The target is the ribonuclease VapC: MILVDSSVWIDYFRGTATVQTEKLDGLLGREPLAIGDLILAEVLQGFASDRDFRQAQKLLDSLEVIDLGGRDIAIKAAKNFRALRALGITVRKTIDTIIATRCIESGYTLLHCDRDFEPFVAYLGLRSAVQGI

The starting minibinder is: SKELIKEIAELYKKLKNSKHDGKIPKKRILKMMQYIVYQAVLEAKREGDLVEYDEEIEEDDPDLRHMEKLLQKLNKKYLKKIVKKFEEIINA

All structures and binding effects described here are computed, not measured.

What does Y35K do to the binder's affinity for the target? It lowers the predicted affinity, so the starting design stays. In the binder's second helix, Y35 rests against target L28 and L63 and hydrogen-bonds to the backbone of target L33. Lysine keeps L28 and touches target G29, but gives up L63 and bonds to the backbone of target D25 instead. A charge may be unwelcome beside these leucines, or the new bond may be a poor substitute.

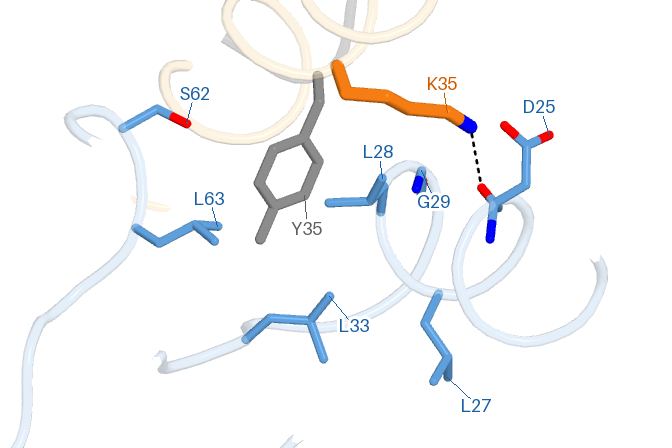
Y35K, with the old side chain in gray, the new one in orange, and target residues including D25, L28, L33 and L63 in blue. Only one of the repeated predictions is pictured each time, with dashes for its possible hydrogen bonds; some don't hold up in repeat predictions, and the text doesn't count them.

How does E43K/K45E alter the way the binder recognises the target? Predicted recognition improves, and both changes are carried forward. These second-helix positions make no lasting contact with the target before or after their charges are reversed. The contacts therefore do not explain the gain, and neither change can be credited alone.

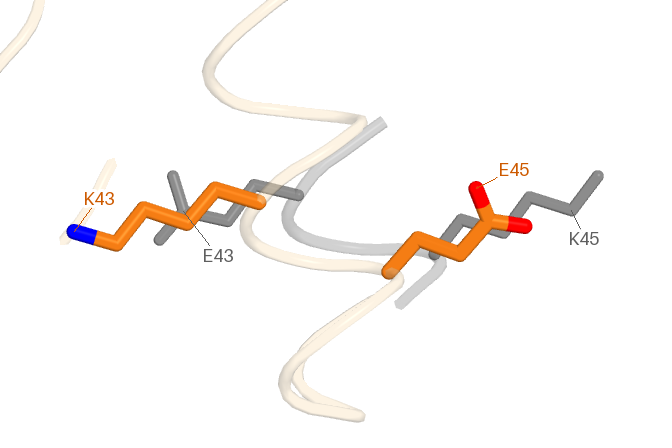
E43K/K45E, with no target residue near enough to be drawn.

What is the consequence of G22I/M32F for binding? Predicted binding is greatly reduced, and the pair is dropped. The binder's loop residue G22 only grazes target R51 and D52, whereas isoleucine lies against R51 and Q55. In the second helix, M32 sits among target W9, Y12, F13 and L59, and phenylalanine adds L28 and L63. Meanwhile, binder R28 leaves target G15 and pairs with D25, and binder Y35 loses a backbone hydrogen bond to target E31. The loop may need glycine's freedom, or the hydrophobic patch may prefer pliable methionine to a rigid ring, but this step cannot separate the two.

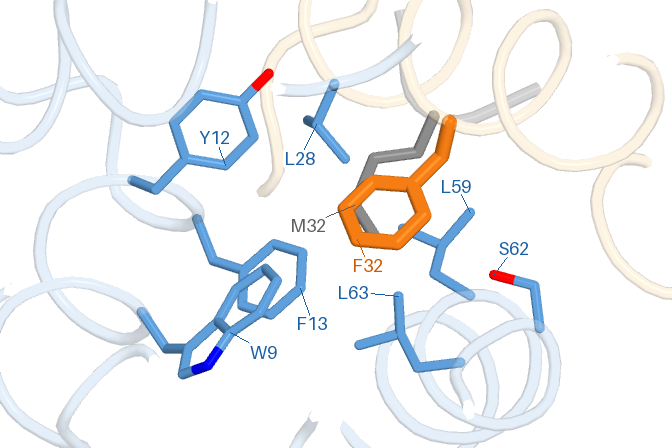
M32F among target W9, Y12, F13, L28, L59 and L63.

What does K23A do to affinity? Nothing meaningful in the prediction, so the best design so far keeps K23. This loop lysine touches target F47 and D52 but lies near the like charge of target R14. Alanine sheds both the F47 contact and that possible repulsion, while keeping the backbone hydrogen bond to D52, which needs no long side chain.

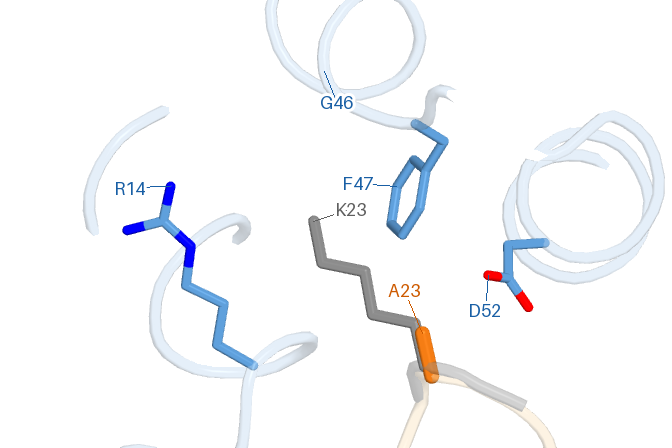
K23A near target R14, F47 and D52.

How does R28P/Y35K alter recognition of the target? Modelled recognition worsens, and neither change is kept. From the second helix, binder R28 hydrogen-bonds to the backbone of target Y12 and T16 and lies against Y12 and G15. Proline, which cannot donate such bonds and often strains a helix, touches only target F13. Binder K35 again bonds to target D25, replacing the tyrosine's bonds to E31 and L33. Since Y35K is unfavorable alone, the proline's share of the loss is uncertain.

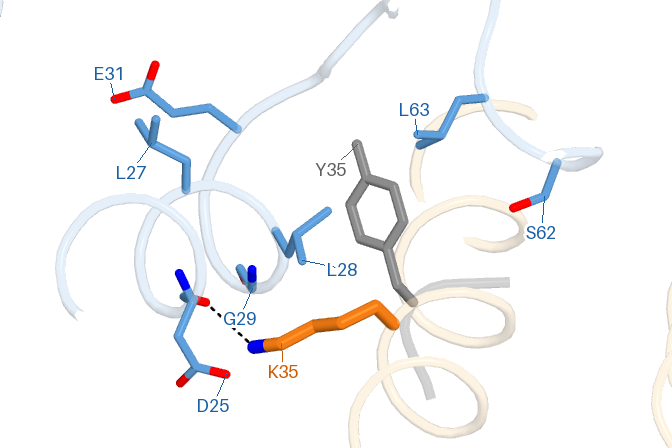
Y35K beside target D25, L28, E31 and L63.

What does K31I/Y38L mean for binding? Computed binding is essentially unaltered, and the pair is set aside. Both positions lie in the second helix. Isoleucine keeps the lysine's contact with target L28 but not with D25. Leucine still meets target G29 and R30, though without the tyrosine's hydrogen bond to the R30 backbone. Nonpolar contact may be enough at both sites, unless opposing effects cancel.

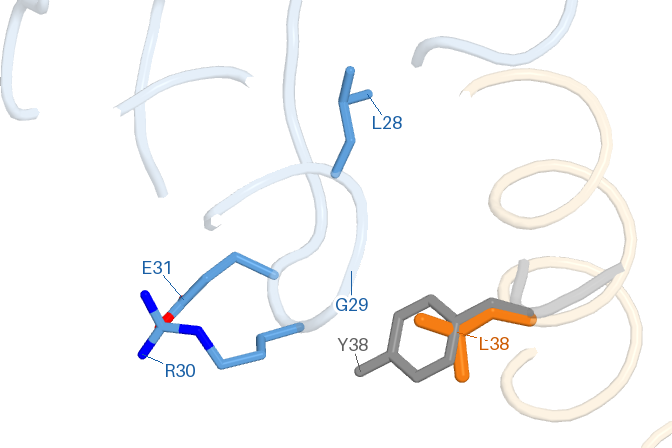
Y38L alongside target L28, G29, R30 and E31.

What does E88Y do to the binder's affinity? Predicted affinity holds steady, so E88 stays. This fourth-helix glutamate forms a salt bridge with target K58. Tyrosine instead lies against target R54 and K58, while binder I36 loses touch with target S62 and binder A92 with target R54. The new packing may roughly repay those losses.

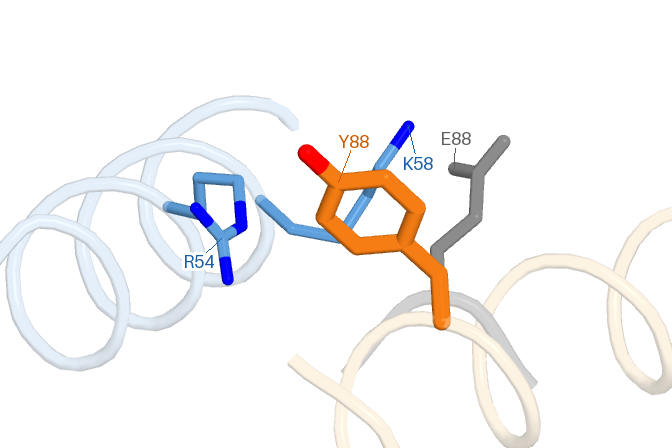
E88Y next to target R54 and K58.

How does Q34L alter the way the target is recognised? Recognition is predicted to improve, and L34 joins the best design so far. Glutamine at this second-helix position has no stable partner on the target, whereas leucine settles against target G29. Nearby, binder K31 gains a salt bridge with target D25, binder Y38 reaches target P32, and binder M32 trades target Y12 for L28, although some other contacts lapse. Glycine leaves its backbone exposed, so a nonpolar side chain covering it plausibly extends the interface.

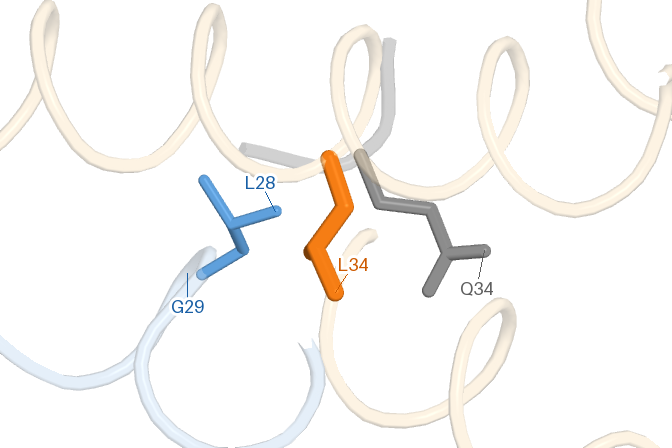
Q34L beside target L28 and G29.

What is the binding consequence of K23A with L34 in place? Predicted binding is unaltered, and the lysine again stays. Both residues touch target D52 and hydrogen-bond to it through their own backbone, which suggests that the loop's position matters more here than its side chain.

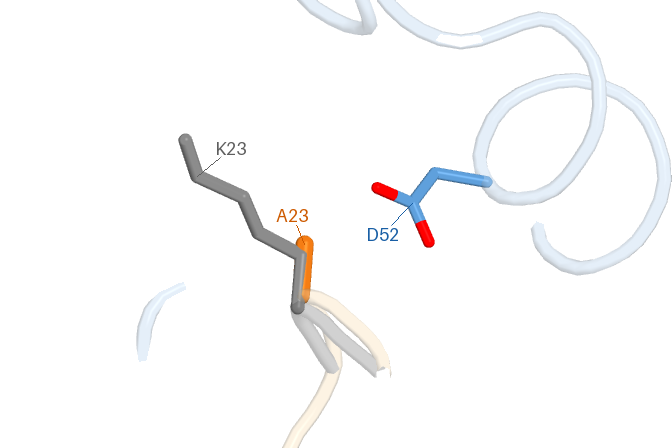
K23A with target D52.

What does K23A/Y38F do to affinity for the target? Computed affinity hardly moves, and the pair is not adopted. Alanine preserves the backbone bond to target D52. Phenylalanine covers the same target stretch as tyrosine, G29 through P32, but lacks the hydroxyl and the hydrogen bond to the R30 backbone. As in the step containing Y38L, that bond looks dispensable.

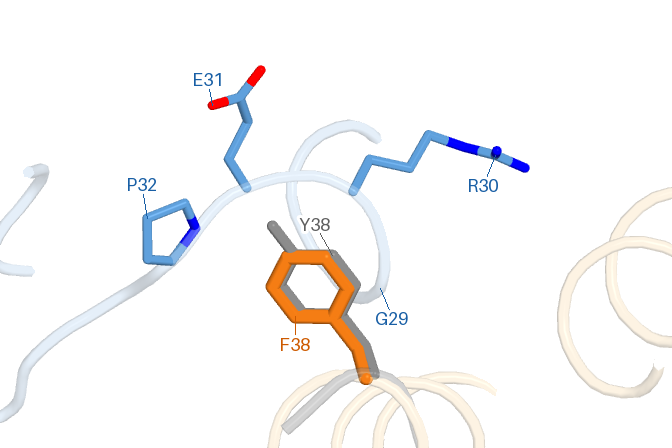
Y38F along target G29, R30, E31 and P32.

How does P25G affect recognition? It worsens in the model, so the proline remains. In the loop before the binder's second helix, P25 lies against target R14 and G15, while glycine merely brushes F13. Binder R28 also loses its contact with target G15 and its bond to the T16 backbone, gaining a salt bridge with target D25. Proline probably supplies both a packing surface and the stiffness that helps position the arginine.

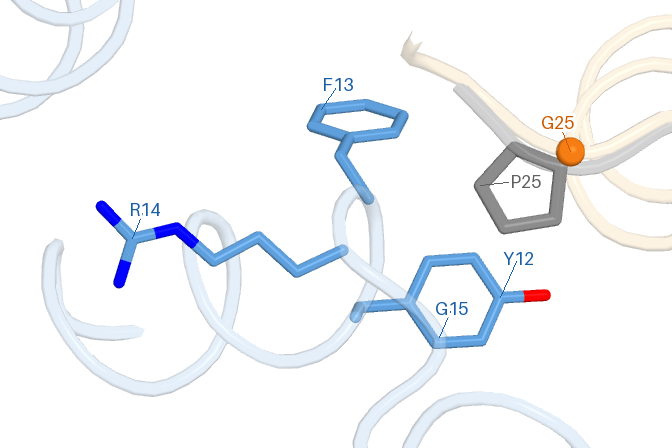
P25G near target Y12, F13, R14 and G15.

What follows for binding from E52D in the binder? Binding is expected to stay about the same, and the change is left out. Neither glutamate nor the shorter aspartate holds a contact with the target from this loop. A few contacts appear elsewhere, with no evident benefit.

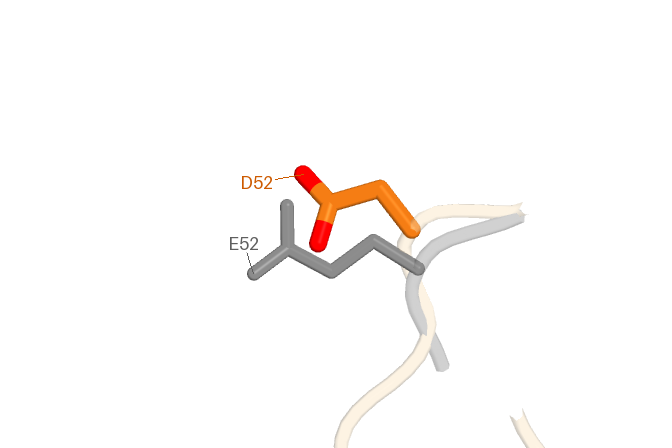
E52D in the binder, with no target residue close enough to show.

What does K31N do to the binder's affinity? It lowers the modelled affinity, and K31 is retained. The lysine forms a salt bridge with target D25 and leans on target L28. Asparagine hydrogen-bonds to target Y12 and D25 but no longer reaches L28, and binder L34 loses its contact with target G29. Isoleucine, tolerated earlier alongside Y38L, keeps L28 without a charge, so lost nonpolar contact is a likelier cause than lost charge alone.

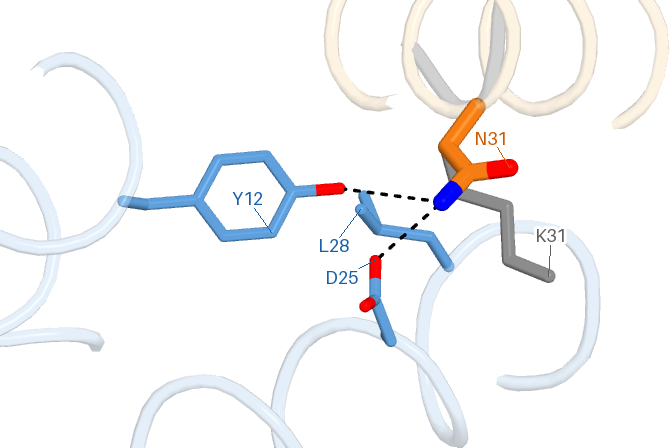
K31N among target Y12, D25 and L28.

How does R28M alter the binder's recognition of the target? Predicted recognition becomes far worse, so the arginine stays. Methionine still touches target Y12 but cannot replace the hydrogen bonds to the Y12 and T16 backbone. Binder P25 also loses target G15, and binder M32 loses target W9 and F13 while picking up L63. This single change suggests that the arginine's polar tip anchors the surrounding interface.

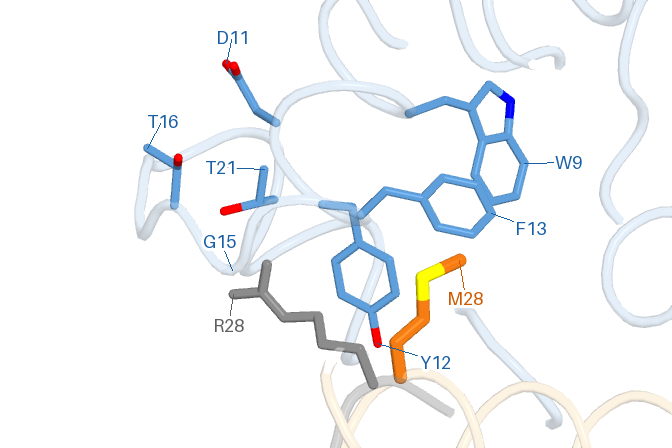
R28M near target W9, Y12, F13, G15 and T16.

What is the consequence of E88D for binding? Computed binding is much the same, and the best design so far stands. The shorter aspartate still touches target K58 and adds a hydrogen bond to it through its own backbone. Taken with E88Y, this points to a tolerant position.

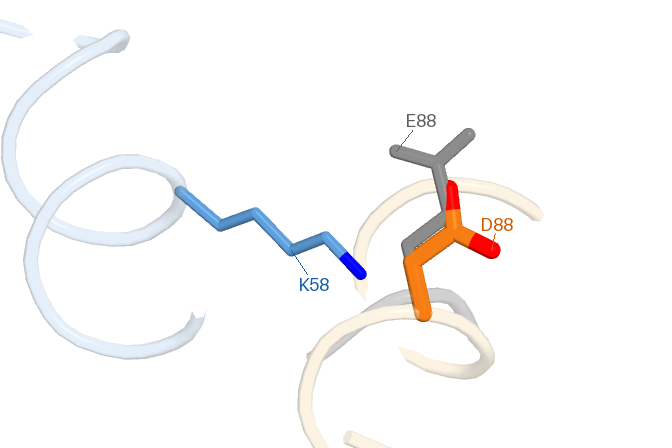
E88D beside target K58.

What does Y35Q do to affinity for the target? It raises the predicted affinity, and the change is kept. Like tyrosine, glutamine lies against target L28 and L33. It gives up target L63 and the hydrogen bond to the L33 backbone, bonding instead to the backbone of target G29 and E31. The ring is evidently not required. A neutral amide seems to suit this exposed backbone better than tyrosine does, without the charge that lysine brings beside the leucines.

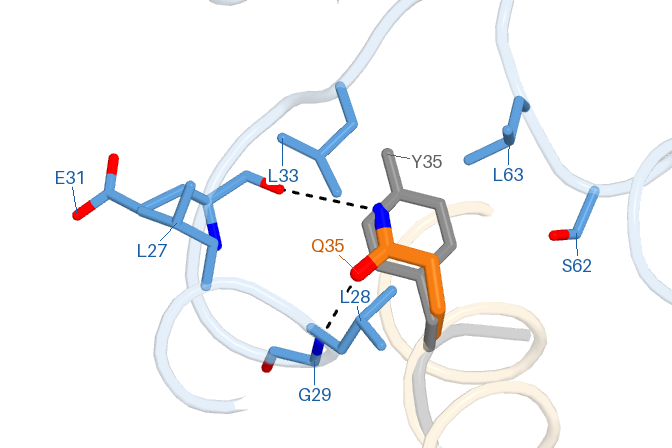
Y35Q with target L28, G29, E31, L33 and L63.

The best design overall carries Q34L/Y35Q/E43K/K45E and is predicted to bind far better than the start, with a confidently modelled interface: SKELIKEIAELYKKLKNSKHDGKIPKKRILKMMLQIVYQAVLKAEREGDLVEYDEEIEEDDPDLRHMEKLLQKLNKKYLKKIVKKFEEIINA

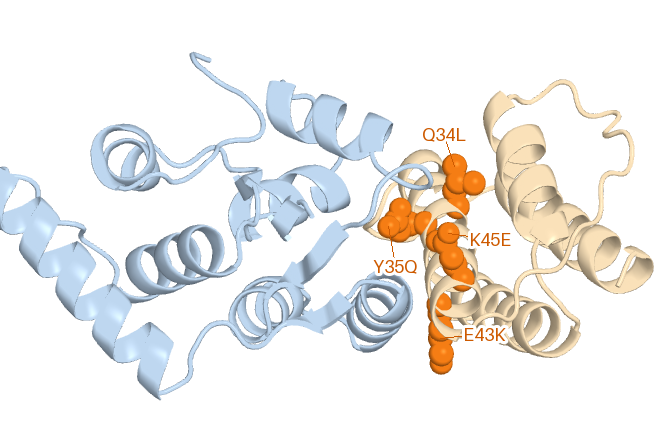
The whole final complex, with the target in pale blue, the binder in pale orange and the side chains of Q34L/Y35Q/E43K/K45E as orange spheres.

The predictions favor a binder that holds VapC mainly through its second helix and the preceding loop. Position 28 calls for arginine, which bonds to the target backbone at D11, Y12 and T16, with proline at position 25 against target R14 and G15. Binder I24 and M32 cover the hydrophobic surface around target F13. Along target L28 to L33, the preferred binder residues are one with nonpolar reach at 31, leucine at 34, glutamine at 35, and an aromatic or leucine side chain at 38. Binder positions 23, 52 and 88 tolerate the changes tried, and E43K/K45E is favored as a pair without steady target contact.

The predictions argue against methionine at binder position 28, glycine at 25, asparagine at 31, lysine at 35, and the combined bulk of G22I/M32F. They favor side chains that hydrogen-bond to the target's exposed loop backbone while keeping the neighboring nonpolar surface covered.